# Fitting a nanobody to a UspA domain-containing protein

The nanobody covers a surface of its target, a UspA domain-containing protein, made of an exposed strand, the acid-rich helices on either side, and a neighboring loop with hydrophobic side chains.

Target sequence: MTKVEPLIFKRILLTIDADDPQANEKALSYAVTQAKEFGAELGICSVLEGDDINIYDSLTPKKLDEKRAALNAVIFKYVDAAKDFGIENVSAIASEGGDIDNQILDDIIPDFKPDLLVCGADKDGEHHFYSISIKLAKRAKISVIVVR

Starting nanobody: EVQLVESGGGVVQPGGSLRLSCAASGFTVGGKNMYWYRQAAGIERELIAAIFSDGSIGYVDSVKGRFTISRDNSENTMYLQMNSLRAEDTGLYYCARYFRILPAEDRNEESFFSWGQGTLVTVSS

In silico complex, binder last:
Amino acid sequence: MTKVEPLIFKRILLTIDADDPQANEKALSYAVTQAKEFGAELGICSVLEGDDINIYDSLTPKKLDEKRAALNAVIFKYVDAAKDFGIENVSAIASEGGDIDNQILDDIIPDFKPDLLVCGADKDGEHHFYSISIKLAKRAKISVIVVR
Amino acid sequence: EVQLVESGGGVVQPGGSLRLSCAASGFTVGGKNMYWYRQAAGIERELIAAIFSDGSIGYVDSVKGRFTISRDNSENTMYLQMNSLRAEDTGLYYCARYFRILPAEDRNEESFFSWGQGTLVTVSS
């Protein structure tokens, strides 16, 4: 008789798209529900897109700082929501540059070492994040939940 | 674990040249935004040069035309070629990347930077 063993995720990575708050909220709801149920650690990440950084013909440090502060505010909004839900082990993760999927797959995942990636998939048009969730699901070597 | 190690600093006369290196481990330098900062005594670190993920390059006005940022993906190393050095270029030079994993209690934006230890450049006659 084949015995079914439970599949339990212990380190959950949630990806946040600053341009799609509704998708973030649904994805967060799933991630915190799983984290609370199984006592998992939760990482919440976002990546500052190349398009958001390259506004230039000369380097403007103040503009870079403003973009980073805006990204951080979004990340910590969701960190606070996760802690209010009752998740004790929450990490904040910020990165910049490249294609967002490459930053997540090549840097964030190897360093945070999640066993589950959670991202939103709600898309009505040209949001880059939709394309990223499909690329993540295709390329990741861990389980991926795309929350609709 | 991300690590950045700067080298190549030293003492040089005005008008001289130095080449700084930033050896990276724990990530690949290609396709990333990477930065050079410097810090003169008693002053906050200031951004001076960037190489972006798409290969584009930016400088602050005070170093344009004198400094050149580059990277060599095969050696996983970023460089800063500094020419026509001036006394005001004296300081501690850091390479940096904006990527860290922080516990929820650490809300400081500067904590998201990965920094090297710095390499000292002294321009004196």
């Amino acid at each position: 008789m084949t015995k079914v063993e439970p599949l339990i995720f212990k380190r959950i990575l949630l990806t946040i798209d600053a341009d799609d708050p509704q998708a973030n909220e649904k994805a967060l709801s799933y991630a915190v529900t799983q984290a609370k149920e199984f006592g998992a650690e939760l990482g919440i990440c976002s990546v500052l897109e190349g398009d958001d950084i390259n506004i230039y013909d000369s380097l403007t440090p103040k503009k870079l700082d403003e973009k980073r502060a805006a990204l951080n505010a979004v990340i910590f909004k969701y960190v606070d929501a996760a802690k209010d839900f009752g998740i004790e082990n929450v990490s904040a993760i910020a990165s910049e540059g490249g294609d967002i999927d490459n930053q997540i797959l090549d840097d964030i995942i190897p360093d945070f070492k999640p066993d589950l990636l959670v991202c939103g998939a709600d898309k009505d048009g040209e949001h880059h994040f939709y394309s990223i969730s499909i690329k993540l699901a295709k390329r990741a070597k861990i389980s991926v939940i795309v929350v609709r | 674990e991300v690590q950045l190690v700067e080298s190549g600093g030293g003492v040089v006369q005005p008008g001289g040249s130095l080449r700084l290196s930033c050896a990276a481990s724990g990530f690949t330098v290609g396709g990333k935004n990477m930065y050079w900062y410097r810090q003169a005594a008693g002053i906050e670190r200031e951004l001076i040069a960037a190489i972006f993920s798409d290969g584009s390059i930016g400088y602050v006005d005070s170093v344009k035309g004198r400094f050149t940022i580059s990277r060599d993906n095969s050696e996983n190393t970023m460089y800063l070629q500094m020419n026509s050095l001036r006394a005001e270029d004296t300081g501690l030079y850091y390479c940096a990347r904006y990527f860290r994993i922080l516990p929820a209690e650490d809300r400081n934006e500067e904590s998201f930077f990965s920094w090297g230890q710095g390499t000292l450049v002294t321009v004196s006659s």

Numbering is sequential along each chain, not by an antibody scheme. All structures and outcomes here come from prediction rather than measurement. Each mutant is built on, and compared with, the best design so far, called the incumbent.

## 1. What do N33→H, D54→Y and Y98→R do to the binder?

Binder N33 hydrogen-bonds to target E96, and binder D54 grazes target N54. In CDR3, Y98 lies against target R68, A94 and E96 and hydrogen-bonds to N72.

The mutant underperforms in silico. The pose changes, with H33 meeting target G97 and Y54 meeting target D51. R98 sits near target R68, so charge repulsion may contribute.

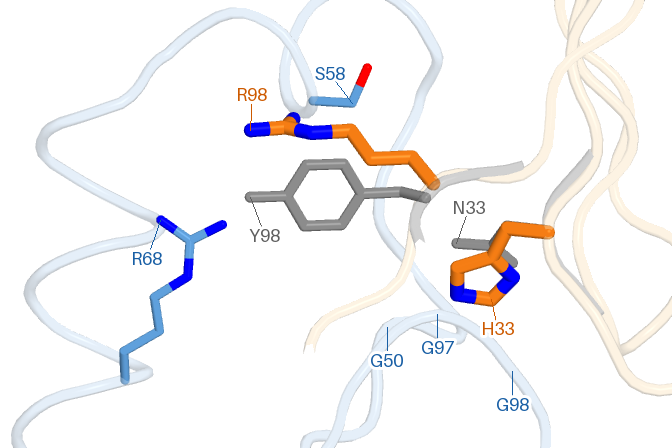
Y98→R and N33→H, with the old binder laid onto the new pose, old side chains gray, new ones orange, and target residues including R68 and G97 blue. Each close-up shows one of several predicted models, with close polar atoms joined by dashes; a bond that most other predictions lack is treated as absent in the text.

## 2. How does the design fare with K32→I, S53→G and Y59→V?

Binder K32 forms a salt bridge with target D107, while S53 and Y59 hydrogen-bond to the target backbone at G98 and L59, respectively.

The calculation disfavors this mutant. All three replacements make only glancing contact, and the missing polar links probably explain the loss.

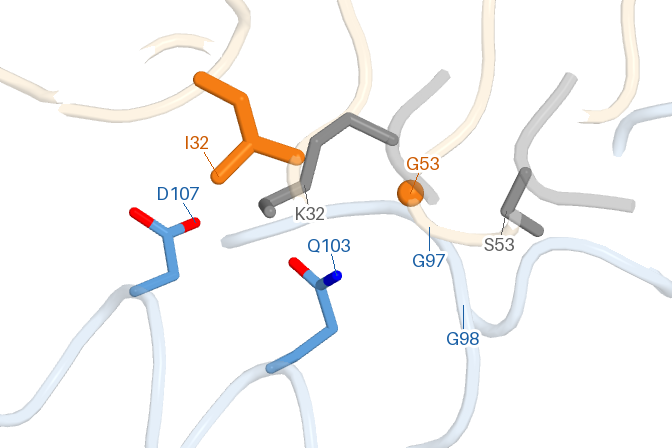
K32→I and S53→G beside target G98, Q103 and D107.

## 3. What follows from G26→R, Y98→F and L102→Y?

Binder G26 has no lasting contact, Y98 hydrogen-bonds to target N72, and L102 pairs its backbone with target A92.

The result is a predicted loss. Y102 keeps the pairing and R26 remains unengaged. F98 loses the hydrogen bond but adds contact with target L71 and S95. These contacts single out no cause.

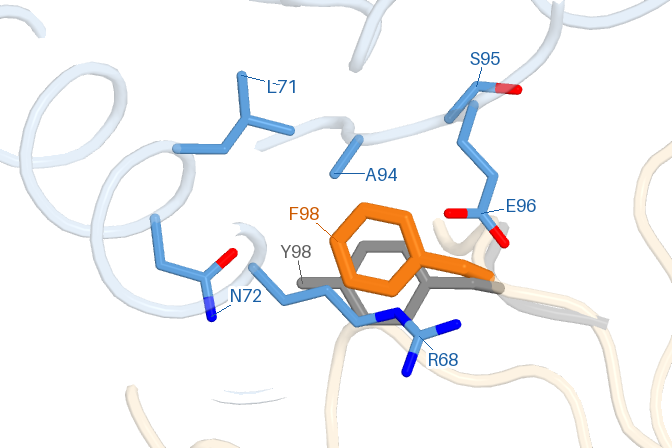
Y98→F among target R68, L71, N72 and E96.

## 4. What happens with Y35→R, S56→F and F112→Y?

Binder Y35 hydrogen-bonds to target R68 and E96, and S56 brushes target N54. Binder F112 nestles among target N72, F76 and A92 to A94.

This mutant underperforms heavily in silico, and no reliable complex emerges. Arginine may be repelled by target R68, or the added hydroxyl at 112 may lack room.

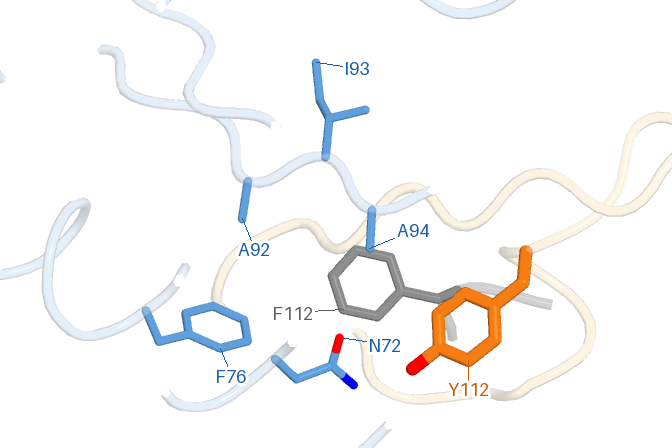
Binder F112→Y with target N72, F76 and A92 to A94.

## 5. Do S53→R, R97→K and E109→L make a difference?

Binder S53 touches target G97 and G98, R97 bonds to target Q103 and D107, and E109 rests on target R68 and A69, close to acidic D65.

The calculation finds little difference, so the incumbent stays. K97 disengages, but R53 forms its own salt bridge to target D107, possibly compensating. L109 lies along target R68, A69 and N72.

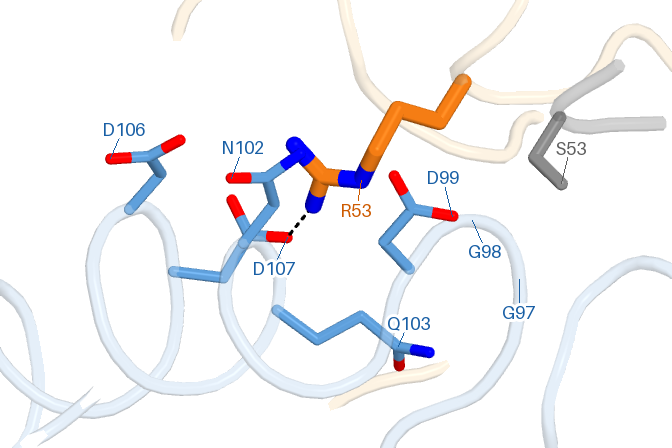
S53→R near target G98, N102 and D107.

## 6. What about Y59→L, R97→F and F113→L?

Binder Y59 pairs with the backbone of target L59, R97 bridges to target D107, and F113 leans on target R68.

The mutant is roughly level in silico and is not kept. All three contacts fade, while binder Y37 gains a hydrogen bond to target R68. The R97 bridge appears dispensable, perhaps because binder K32 also reaches D107.

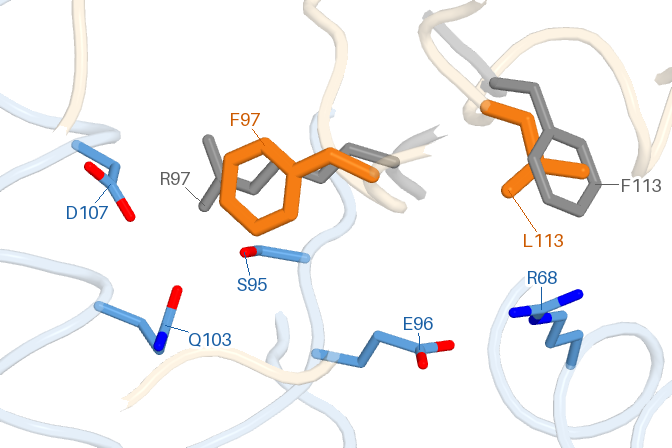
R97→F and F113→L with target R68, Q103 and D107.

## 7. Where do K32→R, N33→T and E109→R lead?

Binder K32 bridges to target D107, N33 hydrogen-bonds to target E96, and E109 sits near the like charge of target D65.

They bring a predicted gain, and this mutant becomes the incumbent. R32 keeps the bridge and adds a bond to the backbone of target D106, while T33 bonds to that of E96. R109 forms a salt bridge with D65. Turning repulsion into attraction is a plausible reason, though no substitution is tested alone.

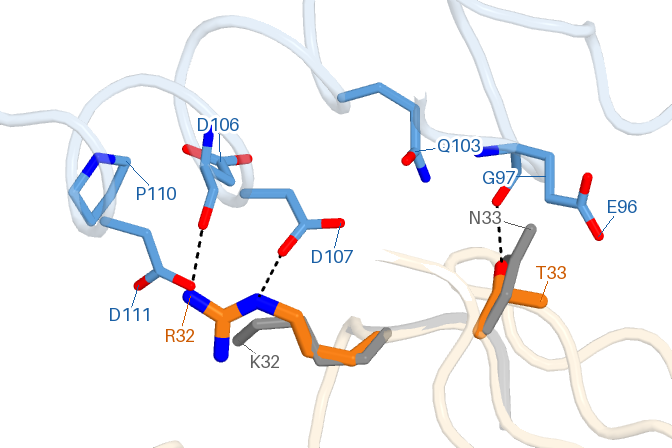
K32→R and N33→T near target E96, D106 and D107, with the old binder laid onto the new pose.

## 8. What is the effect of T33→A, G58→L and F99→I?

Binder T33 bonds to the backbone of target E96, G58 skims the target loop around N54, and F99 sits among target I93, D107, I108 and D111.

The calculation disfavors the combination. A33 loses its bond, I99 no longer reaches D111, and binder A50 and F52 come away from target L59. Leucine at 58 may crowd the loop.

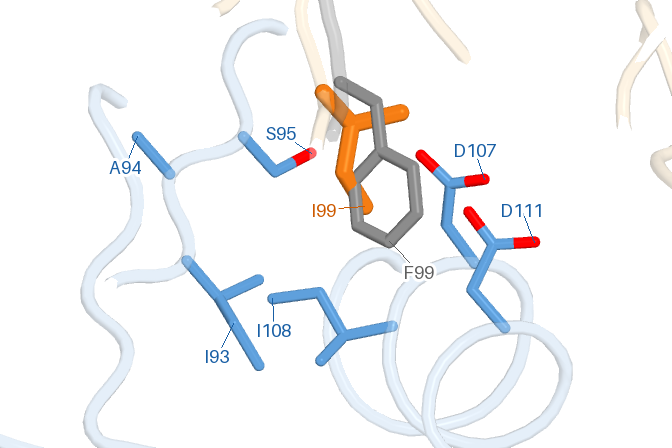
F99→I among target I93, D107, I108 and D111.

## 9. How does the interface respond to Y35→F, I57→T and F99→H?

Binder Y35 hydrogen-bonds to target R68 and E96, I57 bonds through its backbone to target N54, and F99 touches target I93 and I108.

The mutant underperforms in silico. T57 keeps its bond, and H99 gains hydrogen bonds to target A94, D107 and D111 but leaves I93. Lacking a hydroxyl, F35 loses both bonds. The new polar contacts apparently cannot repay these losses.

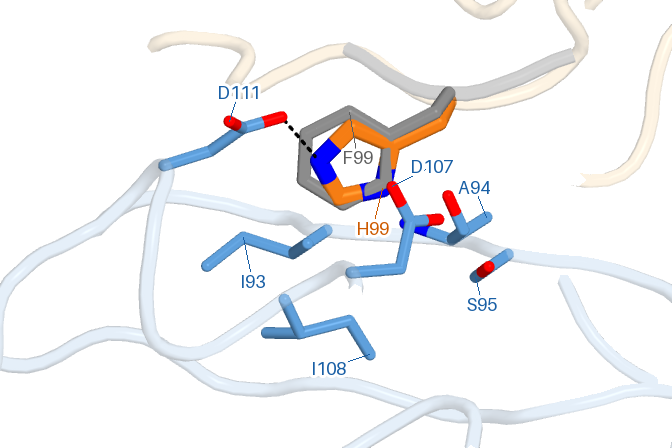
F99→H with target I93, A94, D107 and D111.

## 10. What comes of F52→H, G58→N and R107→H?

Binder F52 covers target I53, N54 and L59, with G58 grazing the same loop. Binder R107 lies on target F76 and bridges to D80.

A predicted loss follows. N58 hydrogen-bonds to target N54, but H52 retains only I53 and H107 disengages. Reduced hydrophobic cover and the broken salt bridge are both likely costs.

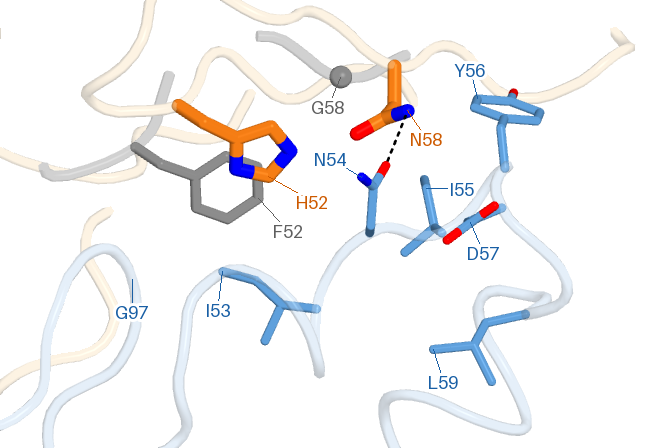
F52→H and G58→N beside target I53, N54 and L59.

## 11. What does R100→G do on its own?

R100, in the binder's CDR3, makes only faint contact with target A92 to A94.

The mutant outperforms the incumbent in silico and replaces it. G100 forms a backbone hydrogen bond with target A94, extending the strand pairing made by binder L102 and A104. Glycine's small size and flexibility probably let the main chain approach more closely.

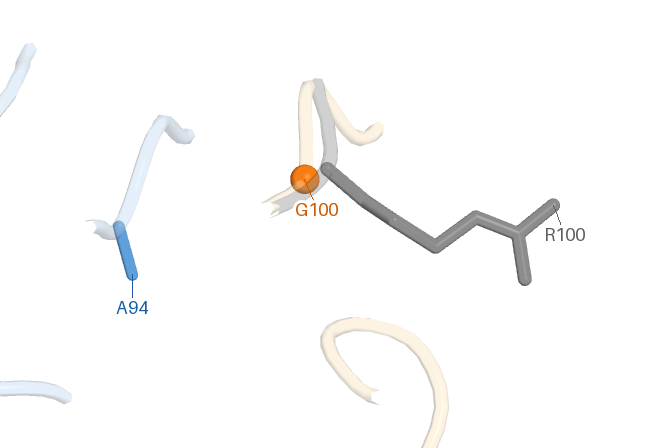
R100→G beside target A94.

## 12. How do G58→S, Y98→F and I101→F work out?

Binder G58 skims the target loop, Y98 hydrogen-bonds to target N72, and I101 fits against target I93, D111 and F112.

This set is disfavored by the calculation. S58 gains hydrogen bonds to the loop, although binder F52 and I57 lose contacts there. F98 gives up the N72 bond, and F101 keeps only I93, suggesting that its ring fits less well than isoleucine.

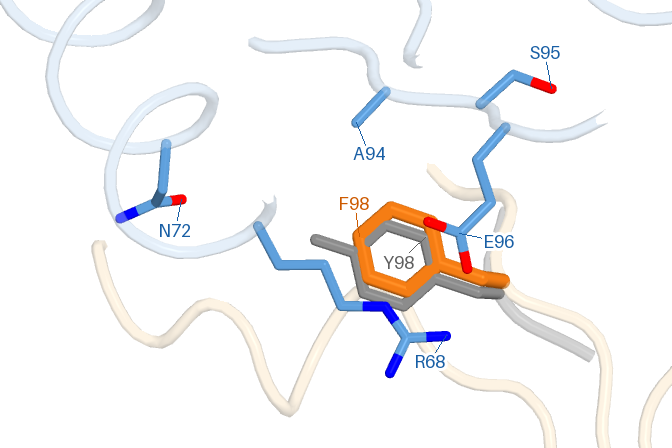
Y98→F with target R68, N72 and A94 to E96.

## 13. What if Y35→R, I57→W and G100→I come together?

Binder Y35 hydrogen-bonds to target E96, while the backbones of I57 and G100 bond to target N54 and A94, respectively.

The predicted loss is large, with no dependable pose to inspect. Y35→R is again suspect, but a branched side chain at 100 could also undo the strand pairing.

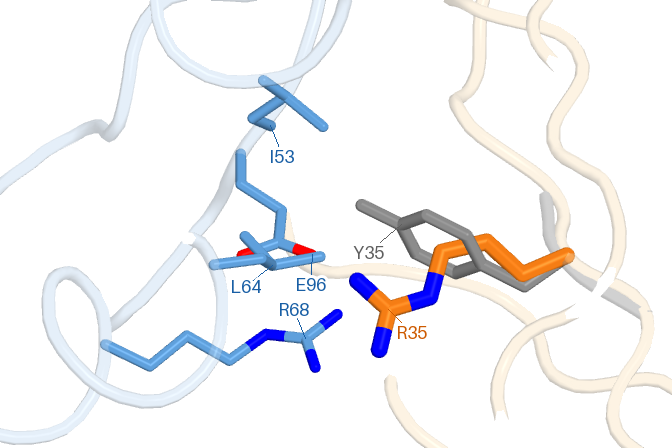
Y35→R near target L64, R68 and E96, with the mutant laid onto the earlier design's pose.

## 14. How do Y35→L, S53→K and R109→Q compare with the incumbent?

Binder Y35 hydrogen-bonds to target E96 and S53 to target Q103. In this incumbent's model, R109 rests against target N72.

The mutant underperforms in silico. K53 bridges to target D106 and Q109 hydrogen-bonds to N72, but L35 scarcely reaches E96. Losing the tyrosine may outweigh both additions.

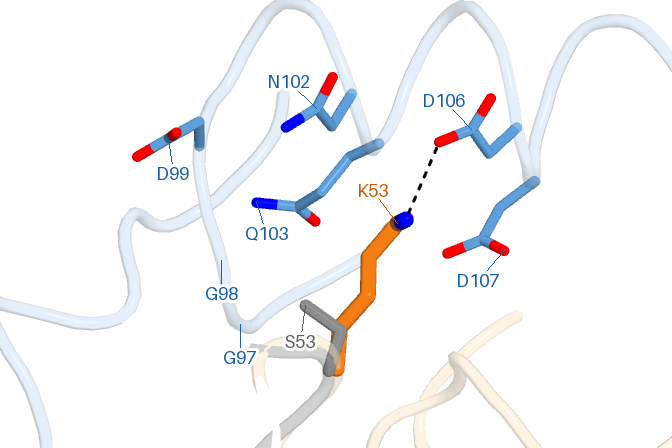
S53→K near target N102, Q103 and D106.

## 15. What results from R97→H, Y98→E and R107→I?

Binder R97 and R107 bridge to target D107 and D80, respectively, and Y98 lies across target R68, A94 and E96.

The calculation strongly disfavors the mutant and cannot place it reliably. Removing two arginines and trading a ring for an acid probably suits this acidic surface poorly.

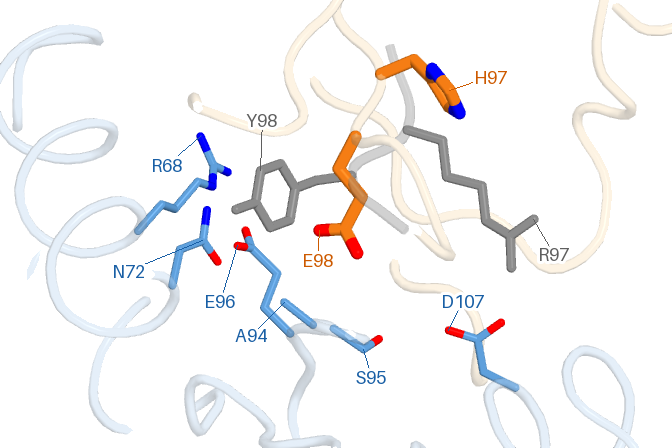
Y98→E and R97→H with target R68, E96 and D107.

## 16. What do T33→N, Y98→F and S111→H bring?

Binder T33 touches target E96 and G97, Y98 hydrogen-bonds to target N72, and S111 has no regular partner.

The calculation favors this mutant, which becomes the incumbent. The restored N33 hydrogen-bonds to target E96, F98 spreads over target R68 and A94 to E96, and H111 stays unengaged. The backbone of binder R107 now bonds to N72, perhaps replacing the lost hydroxyl. Since Y98→F also appears in two losing mutants, its companions seem to matter.

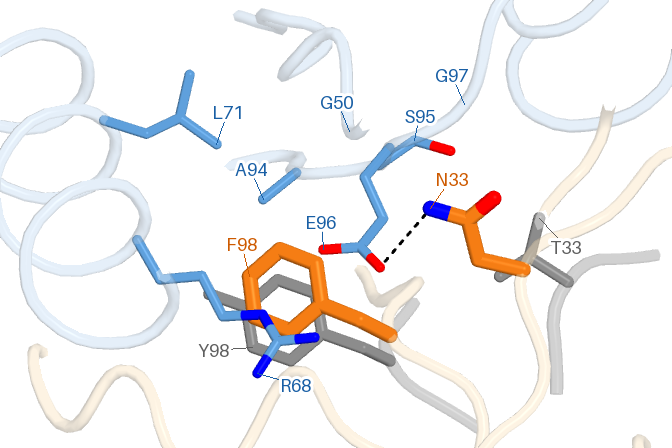
Y98→F and T33→N among target R68, A94, E96 and G97.

## 17. Does R109→H alone change anything?

Binder R109 bridges to target D65 and lies along R68, A69 and N72.

The prediction is essentially unchanged, and arginine stays. H109 hydrogen-bonds to D65 and covers the same stretch of helix, suggesting that a salt bridge is not required here.

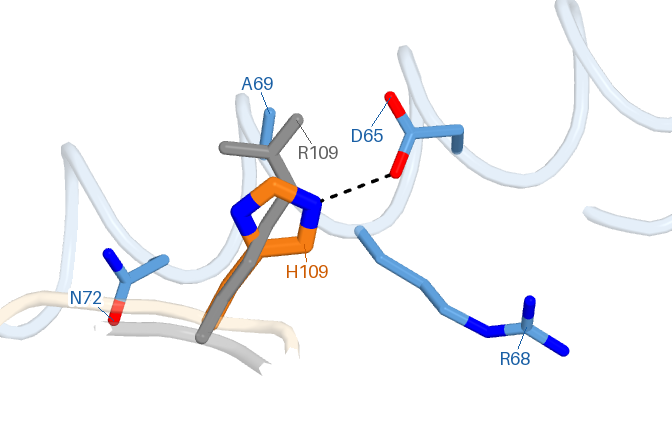
R109→H beside target D65, R68, A69 and N72.

## 18. How does A50→Y fare?

A50, in the binder's CDR2, sits against target L59.

It produces a large predicted loss. Y50 finds no stable contact, binder F52 and Y59 lose their hold on target L59, and binder K64 loses its bond to target S58. The bulky ring most likely pushes the loop away.

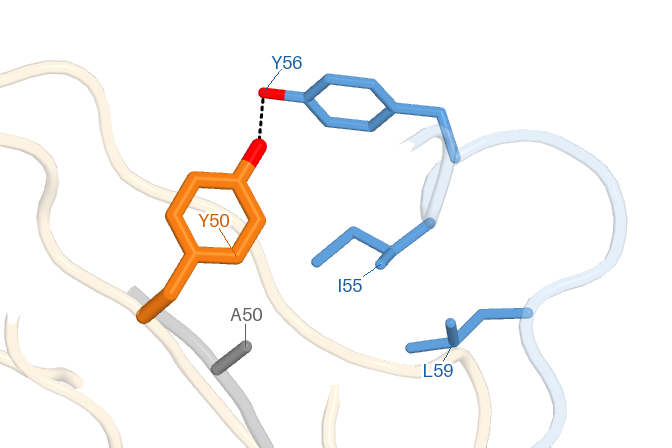
A50→Y with target I55, Y56 and L59.

## Which design comes out best, and what does this target want?

Mutant 16 is best, far outperforming the starting nanobody in silico. It carries K32→R, Y98→F, R100→G, E109→R and S111→H.

Final sequence: EVQLVESGGGVVQPGGSLRLSCAASGFTVGGRNMYWYRQAAGIERELIAAIFSDGSIGYVDSVKGRFTISRDNSENTMYLQMNSLRAEDTGLYYCARFFGILPAEDRNREHFFSWGQGTLVTVSS

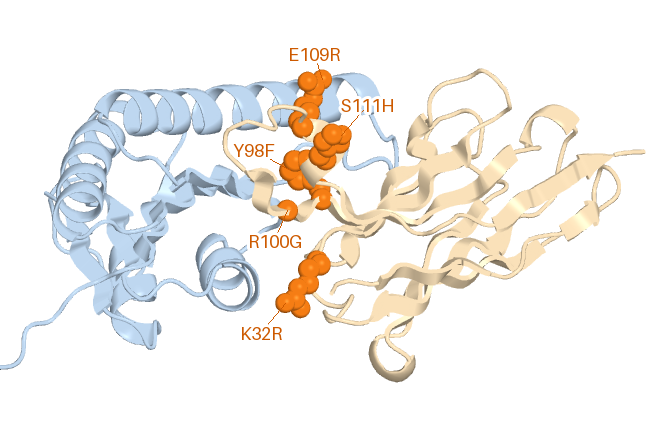
The final complex, with the target pale blue, the binder pale orange, and side chains that differ from the start as orange spheres.

The predictions favor a CDR3 that pairs with the target strand, joining binder G100, L102 and A104 to target A94, A92 and V90. Glycine at 100 is the only gain traced to a single substitution. Around it, they favor aromatic rings at binder 98, 99 and 112 and isoleucine at 101. Over target L59, they favor a small residue at binder 50 beside hydrophobic F52.

The polar preferences rest mostly on combined substitutions and are less certain. Binder Y35 offers its hydroxyl to target R68 and E96, and every mutant replacing it loses. Arginines at binder 32 and 107 suit target D107 and D80, while arginine or histidine at 109 suits target D65.

The predictions argue against bulk at binder 50, charge at 98, and giving up established hydrophobic contacts for extra hydrogen bonds.